Student: The target is a DNA-binding response regulator from Streptomyces, possibly just one domain of it. Its sequence: MTRALVAGEQRMLREAIAAALGLEDGVKVVAQAASGQEAVSAARVCGPEVALISTRLPGAADGREPPCGDGIDTIHALRLAVPGCRSLVVFGGAPGPGQVRSALLAGAAGYVHTGLPFADLVAGVHAVAAGHAVGDPEVLRAARRIGRSPLSGRERQILRRVATGADTADIARELSLTVGTVRNHLSAAVRKLAARTSVDAVRIAADHDWLRDPG
The starting binder is a 73-residue minibinder: MDRRELEKRLVRRAKEFGMGIERFAEIVYFLLNNPSITPEDLQELLDELEEIDPDDIETLREIFERFKERFSS

Folding the sequences together gives this model.
């Protein structure tokens, strides 16, 4: 009997998955959680073997730090709090290798996405409980090949703002830098990524999940 | 057959259609959280779903949308 926790912000998805898993032979849903804090608390009490972690999940922190909102901090927190619990990440759409890499580094055993049939989710729960990796083999291989970000912290901050449409003057004002300094960081980021433009640098960094807040 | 057993059979049948998890969740959530649905309603829905090819997700959607409309005010 595999003991499972279902964590996700979206009530409809969370409750429906929990109900449908409860009908499967060999699976018992022992807890549901709407946030990372709830997931960690419930996992300590119930001792689940598998946690389904939606990427739309308010973080495990109490709100004093910027919320992650993508479930990665919850995966890490669960690994520390309940080492016997293996996480299966549920993405809202087919993820790129960078997103998968971030989940694997946090300690996830694998992933599925909501475009897959429910039977694949069930198979994923059993596979994770048996100690197997779950996910598209090509994506998993590509994820393992992604190296560390070449971007400095300042370069990442600047590229994140470019991604939201800020111009260099706005960025300079927000970060208390000169426009010249912003341009130098942006030029360095473009060069490091072998990008053609700053927009191309944003695309490359996003594809590798290198714009994630480092903390 | 009672409501709970009909719900279980409907969920298992819906799983056979191979639809994405999100669409599947929408169907399951509606069935389990609408107390106006009677066992007779569920049996009729199950009978309709049993008659279609699991590959025919479009017909499933049409059947389910008509079913949902019966419970709209």
């Amino acid at each position: 009997m595999t003991r499972a926790l279902v964590a996700g912000e979206q009530r409809m998805l969370r409750e429906a998955i929990a109900a449908a898993l409860g009908l499967e032979d060999g699976v018992k849903v022992v807890a549901q959680a709407a946030s990372g804090q709830e997931a960690v608390s419930a996992a300590r009490v119930c001792g689940p073997e598998v946690a389904l972690i939606s990427t739309r999940l308010p973080g495990a922190a109490d709100g004093r730090e910027p919320p992650c909102g993508d479930g990665i901090d919850t995966i890490h927190a669960l690994r520390l709090a309940v080492p016997g619990c293996r996480s299966l990440v549920v993405f809202g759409g087919a993820p790129g290798p960078g997103q998968v890499r971030s989940a694997l580094l946090a300690g996830a055993a694998g992933y599925v996405h909501t475009g897959l049939p429910f039977a694949d989710l069930v198979a994923g729960v059993h596979a994770v409980a048996a100690g197997h990796a779950v996910g598209d083999p090509e994506v998993l291989r590509a994820a393992r090949r992604i190296g560390r970000s070449p971007l400095s912290g300042r370069e990442r901050q600047i590229l994140r703002r470019v991604a939201t449409g800020a111009d260099t003057a706005d960025i300079a004002r927000e970060l208390s830098l000169t426009v010249g300094t912003v341009r130098n960081h942006l030029s360095a980021a473009v060069r490091k990524l072998a990008a053609r433009t700053s927009v191309d640098a944003v695309r490359i960094a996003a594809d590798h999940d290198w714009l994630r807040d480092p903390g | 057959m009672d409501r709970r057993e009909l719900e279980k059979r409907l969920v298992r049948r819906a799983k056979e259609f191979g639809m994405g998890i999100e669409r599947f969740a929408e169907i399951v959530y509606f069935l389990l959280n609408n107390p106006s649905i009677t066992p007779e309603d569920l049996q009729e829905l199950l009978d309709e779903l049993e008659e279609i090819d699991p590959d025919d997700i479009e017909t499933l959607r049409e059947i389910f949308e008509r079913f949902k409309e019966r419970f709209s005010s």
Where does the binder sit?

Tutor: On a mostly greasy patch: target helix residues including M12, L13, A16, I17, A20 and L23, plus F118, L121 and the T114-P117 loop. Binder helix 2 does most of the work. I21 packs on I17, T114, L116 and L121, and its backbone H-bonds to T114 and L116. F24 covers A20 and F118, V28 meets A16, and Y29 meets M12 and E15. From helix 1, V11 packs on A20 and L23, K8 rests on L23, and K15 forms a salt bridge with E24. All of this is computed, structures and changes in binding alike; nothing here has been measured.

Student: Start with G18->L in the loop, plus F24->H and E26->Y in helix 2. Does this variant weaken binding?

Tutor: Yes, by a large margin in the prediction, so the starting design remains the template. H24 keeps F118 but loses A20, while L18 finds no lasting partner. Y26 still packs on M12. Nearby, V28 lets go of A16 and Y29 of M12. Histidine is more polar than phenylalanine, which may suit this greasy spot poorly, but the three changes aren't separated.

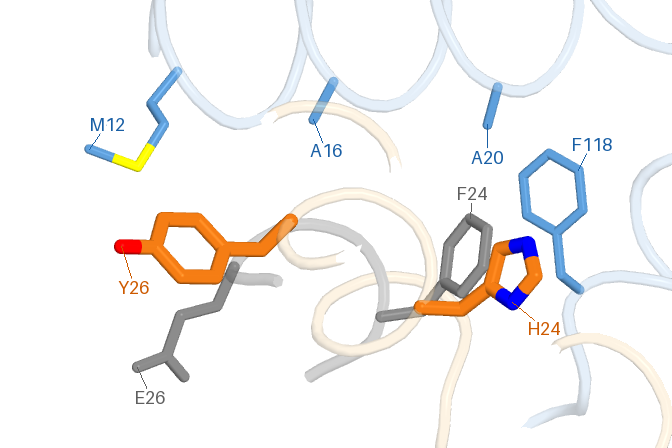
F24->H and E26->Y, with old side chains gray, new ones orange and target residues M12, A16, A20 and F118 blue. These views use one predicted model apiece and draw its polar contacts as dashes; only those that persist from model to model count as bonds in the text.

Student: V28 sits in helix 2 against target A16. Say whether V28->S raises binding.

Tutor: It doesn't; it is predicted to lower it a lot, and the template stands. S28 still touches A16, but I21 loses its packing on I17 and its backbone H-bond to T114. E22 gains contact with T114, without rescuing the prediction. Serine is smaller and more polar than valine, so it probably gives a greasy surface less to hold.

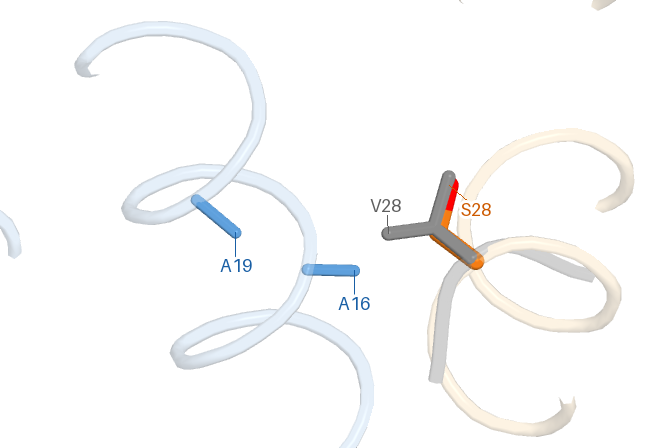
V28->S beside target residues A16 and A19.

Student: Thinking about E22->A, V28->I and Y29->Q, all in helix 2. Worth it?

Tutor: Probably not; a large drop in binding is predicted, and the template is kept. A22 keeps the backbone H-bond to T114, so that link isn't what fails. I28 makes only marginal contact with A16 and A20. Q29 holds M12 but loses E15, and F24 comes off A20. Glutamine lacks tyrosine's aromatic ring, a plausible part of the loss, though the changes came together.

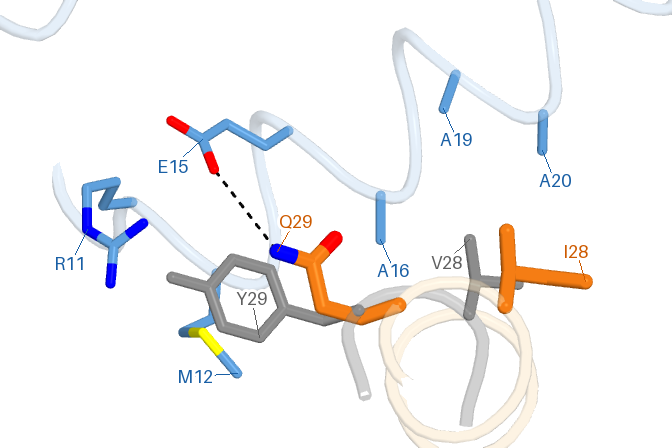
Y29->Q and V28->I beside target residues R11, M12, E15, A16, A19 and A20.

Student: I21 is the helix 2 residue with the most contacts. Does I21->L weaken binding?

Tutor: No, it is predicted to strengthen it, so L21 joins the template. L21 keeps I17, T114, L121 and both backbone H-bonds, and trades L116 packing for F118. The two side chains are equally greasy and similar in size, so the likely benefit is a better fit of shape.

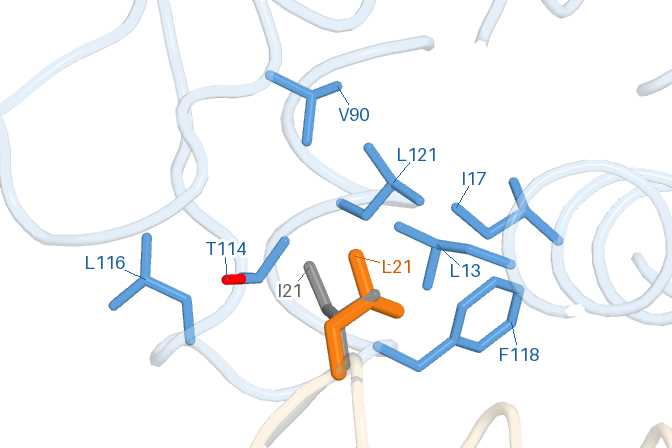
I21->L beside target residues L13, I17, V90, T114, L116, F118 and L121.

Student: On that template, take K8->E and K15->R in helix 1 with Y29->F in helix 2. Say whether the variant raises binding.

Tutor: It doesn't; predicted binding is flat, and the template is unchanged. E8 still packs on L23, and R15 keeps the salt bridge with E24, as expected when one positive side chain replaces another. F29 holds M12 and E15 and adds R11. The old contacts largely survive, which fits the flat result.

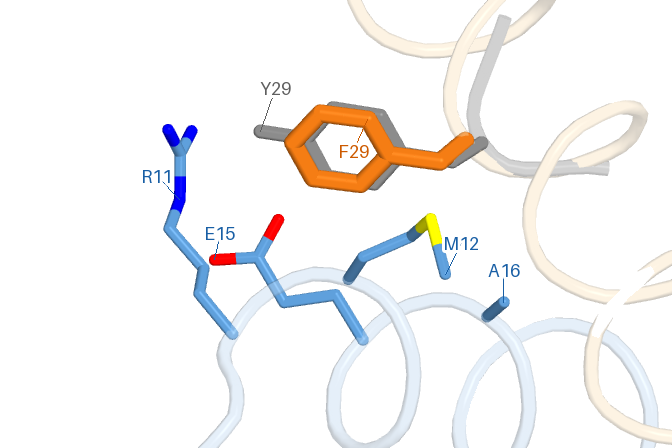
Y29->F beside target residues R11, M12, E15 and A16.

Student: Thinking about K15->R again, now with E22->G in helix 2 and S36->R in a loop. Worth it?

Tutor: Probably not; binding is predicted to fall, so the template holds. R15 again pairs with E24, and R36 touches nothing steadily, as S36 did. G22 swaps side-chain packing on T114 for a backbone H-bond to it. Glycine loosens helices, so it is a reasonable suspect, but no variant tests it alone.

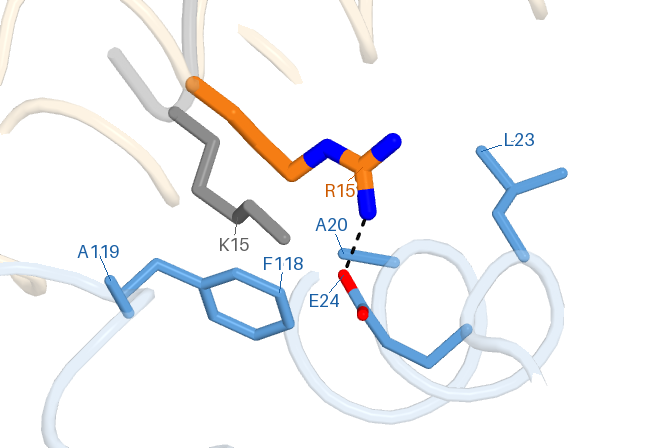
K15->R beside target residues A20, L23, E24, F118 and A119.

Student: Next, A25->V, E26->D and N33->Y, all in helix 2. Does this variant weaken binding?

Tutor: Yes, it is predicted to, and the template stays. Yet V25 reaches M12 and A16 as well as L13, and Y33 packs on E15, where N33 had only grazed it. D26, with a shorter side chain, nearly loses M12. That may cost something, but the contacts as a whole don't explain the drop.

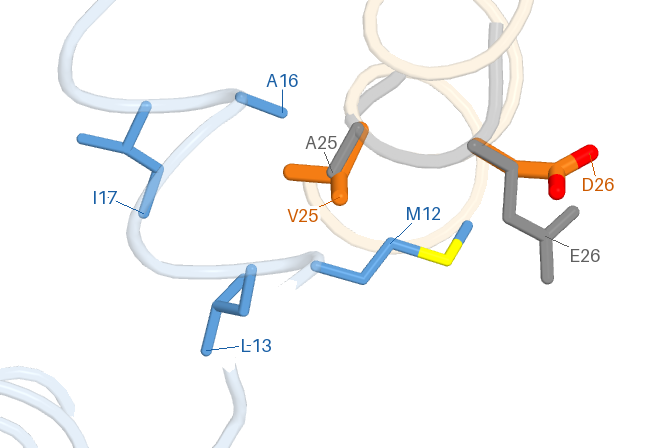
A25->V and E26->D beside target residues M12, L13, A16 and I17.

Student: Say whether K15->R, E22->Q and V28->F together raise binding.

Tutor: They don't; they are predicted to lower it sharply, leaving the template in place. R15 keeps all of K15's contacts. F28 spreads over A16, A19, A20 and L23, while V11 in helix 1 loses A20 and L23. Phenylalanine is much bigger than valine, so it may be crowding V11 out. Q22's share in the loss is unknown.

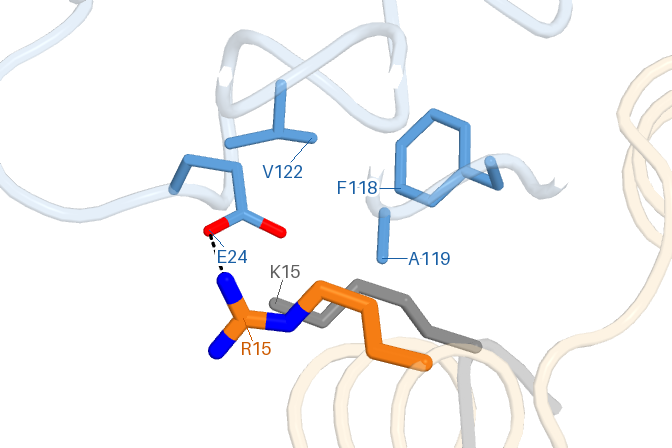
K15->R beside target residues E24, F118, A119 and V122.

Student: Thinking about R12->S in helix 1, M19->E in the loop and E22->R in helix 2. Worth it?

Tutor: Probably not; a large fall is predicted, and the template carries on. R12 had little contact to lose. E19 brushes L116 and P117 but no longer F118; a charge there is a likely misfit beside greasy residues. R22 gives up T114 for an H-bond to target Q10, which evidently doesn't compensate.

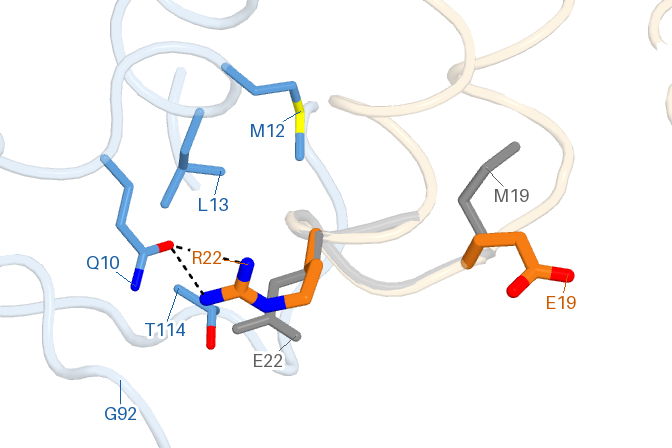
E22->R and M19->E beside target residues Q10, M12, L13, G92 and T114.

Student: Does a variant with K15->P in helix 1, M19->Q in the loop and E26->H in helix 2 weaken binding?

Tutor: Yes, heavily, by prediction, so the template is retained. The whole binder shifts on the target. P15 cannot form K15's salt bridge with E24, and L21 loses both backbone H-bonds. Q19 has no steady contact, and H26 only grazes M12. Proline tends to break helices, a likely contributor, though the other two changes can't be cleared.

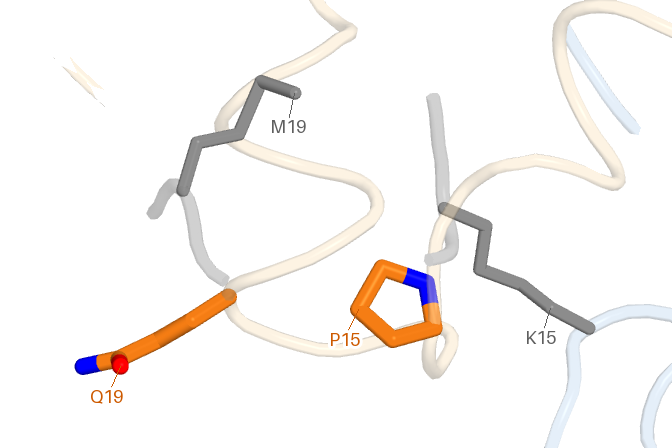
K15->P and M19->Q, with the old binder laid onto the new pose and no target residue close enough to be drawn.

Student: Say whether G20->T in the loop, with L21->D and V28->A in helix 2, raises binding.

Tutor: It doesn't; predicted binding drops a long way, and the template is untouched. The model can't settle on a placement for this binder, so the new contacts can't be read. L21 had been packed among I17, F118 and L121, and a negative charge in such greasy company is the likeliest problem.

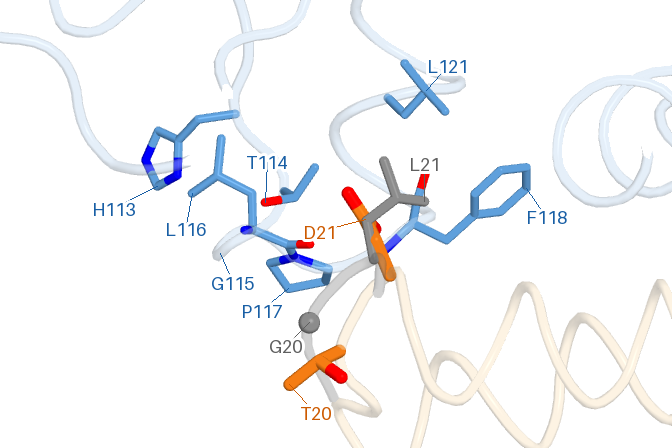
L21->D and G20->T beside target residues H113, T114, G115, L116, P117, F118 and L121.

Student: Thinking about Y29->F by itself. Worth it?

Tutor: Not for binding; no change is predicted, and Y29 stays in the template. F29 keeps M12 and E15 and adds R11, while E22 loses its packing on T114. The aromatic ring seems to be what counts here, with tyrosine's hydroxyl dispensable.

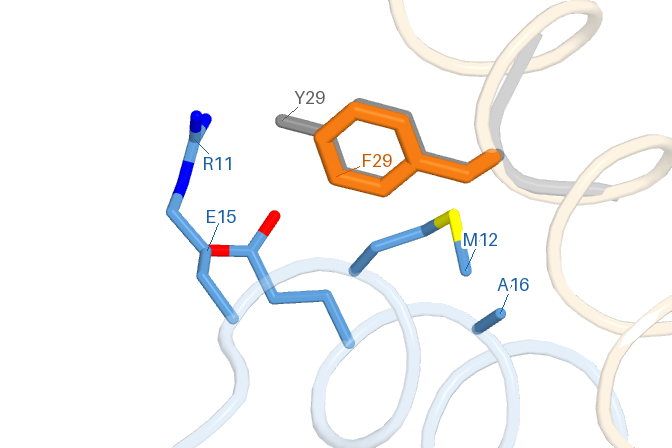
Y29->F alone, beside target residues R11, M12, E15 and A16.

Student: Now Y29->F with two helix 1 changes, K8->R and V11->I. Does that weaken binding?

Tutor: No, it is predicted to strengthen it, and all three changes enter the template. R8 still packs on L23, I11 on A20 and L23, and F29 adds R11 as before. Since Y29->F alone was flat, the gain probably needs one or both helix 1 changes. Isoleucine's extra bulk over valine could help, but nothing separates it from K8->R.

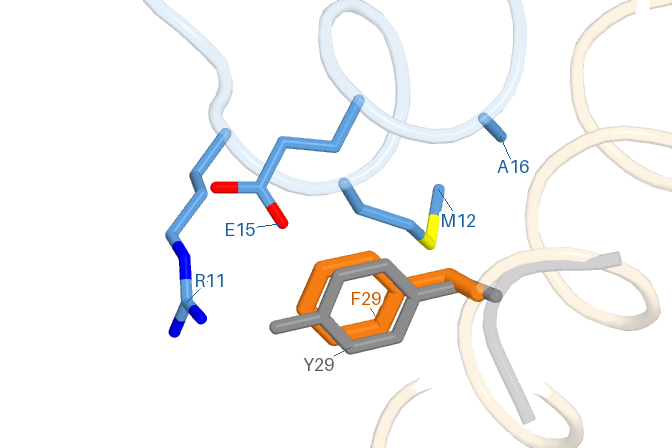
Y29->F, here combined with K8->R and V11->I, beside target residues R11, M12, E15 and A16.

Student: On the new template, say whether G20->S in the loop raises binding.

Tutor: It doesn't; binding is predicted to be flat, so G20 stays. S20 packs on G115, where G20 only skimmed the loop, and K15 loses A119. Serine is small, so the loop apparently accommodates it without benefit.

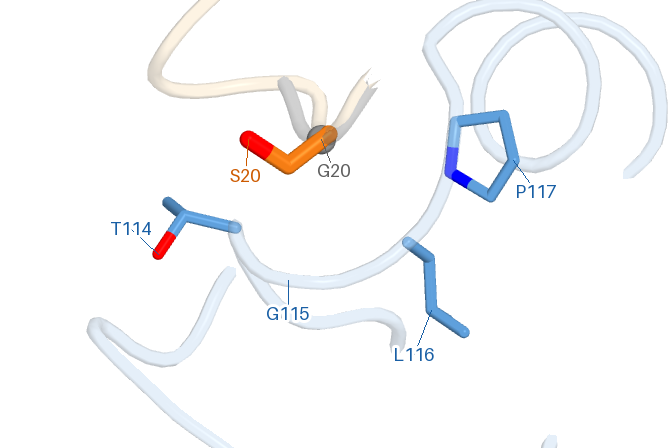
G20->S beside target residues T114, G115, L116 and P117.

Student: Thinking about R8->K in helix 1 with L21->N and F24->Y in helix 2. Worth it?

Tutor: Probably not; a large loss is predicted, and the template remains. Again the model finds no reliable placement, so there are no new contacts to compare. L21->N puts a polar side chain where leucine had greasy neighbours, the likeliest fault. F24->Y can't be judged from this variant.

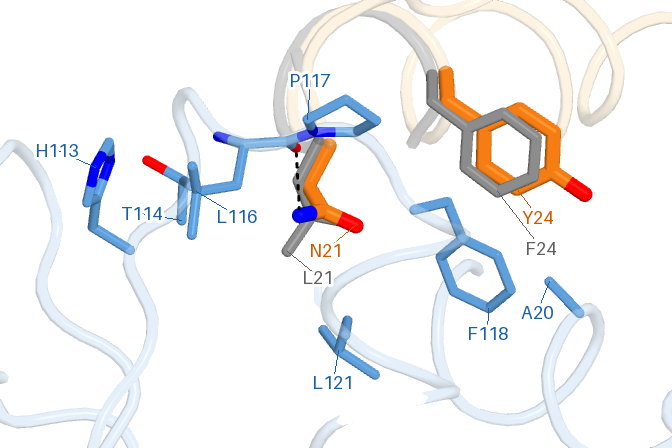
L21->N and F24->Y beside target residues A20, H113, T114, L116, P117, F118 and L121.

Student: Does F24->A, on its own, weaken binding?

Tutor: Yes, it is predicted to, though less drastically than the variant before it, and F24 is kept. A24 still touches F118 but loses A20. K15 moves in, packing on A20 and H-bonding to its backbone, and I11 gains A19. Those gains don't make up for the lost aromatic bulk, it seems.

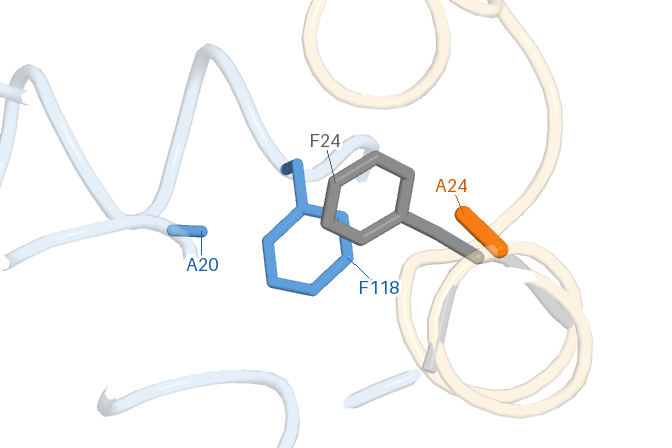
F24->A beside target residues A20 and F118.

Student: Which design is best overall, then?

Tutor: The template carrying K8->R, V11->I, I21->L and Y29->F, predicted to bind better than the start. Its sequence: MDRRELERRLIRRAKEFGMGLERFAEIVFFLLNNPSITPEDLQELLDELEEIDPDDIETLREIFERFKERFSS

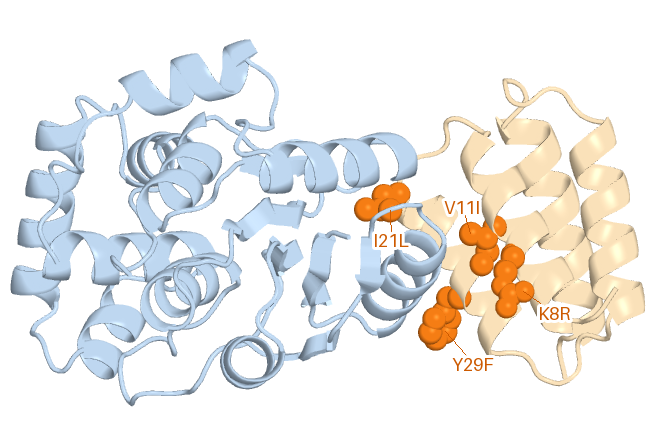
The whole final complex, target pale blue and binder pale orange, with the side chains that differ from the start as orange spheres.

Student: So what does this target want from a binder?

Tutor: The predictions favor a greasy helix 2 with a close fit. Position 21 carries the centre: leucine is preferred to isoleucine, and both variants with a polar or charged residue there fare badly. Position 24 wants phenylalanine's bulk, since alanine alone costs binding. Position 28 favors valine: serine alone is harmful, and variants with alanine, isoleucine or phenylalanine also fall, though always with other changes. Position 29 accepts tyrosine or phenylalanine; glutamine appears only in a losing group.

In helix 1, keep a positive side chain at 15 to pair with E24. Arginine can serve, as one flat variant shows, while proline is best avoided. Isoleucine at 11 and arginine at 8 look favorable together, but their shares are unknown. Position 22 is less clear: alanine, glycine, glutamine and arginine all appear in losing variants, never alone, so keeping glutamate is the cautious choice. In the loop, G20 tolerates serine, and M19 is safer left alone. Above all, extra contacts are no guarantee: several variants gain some and are still predicted to bind worse.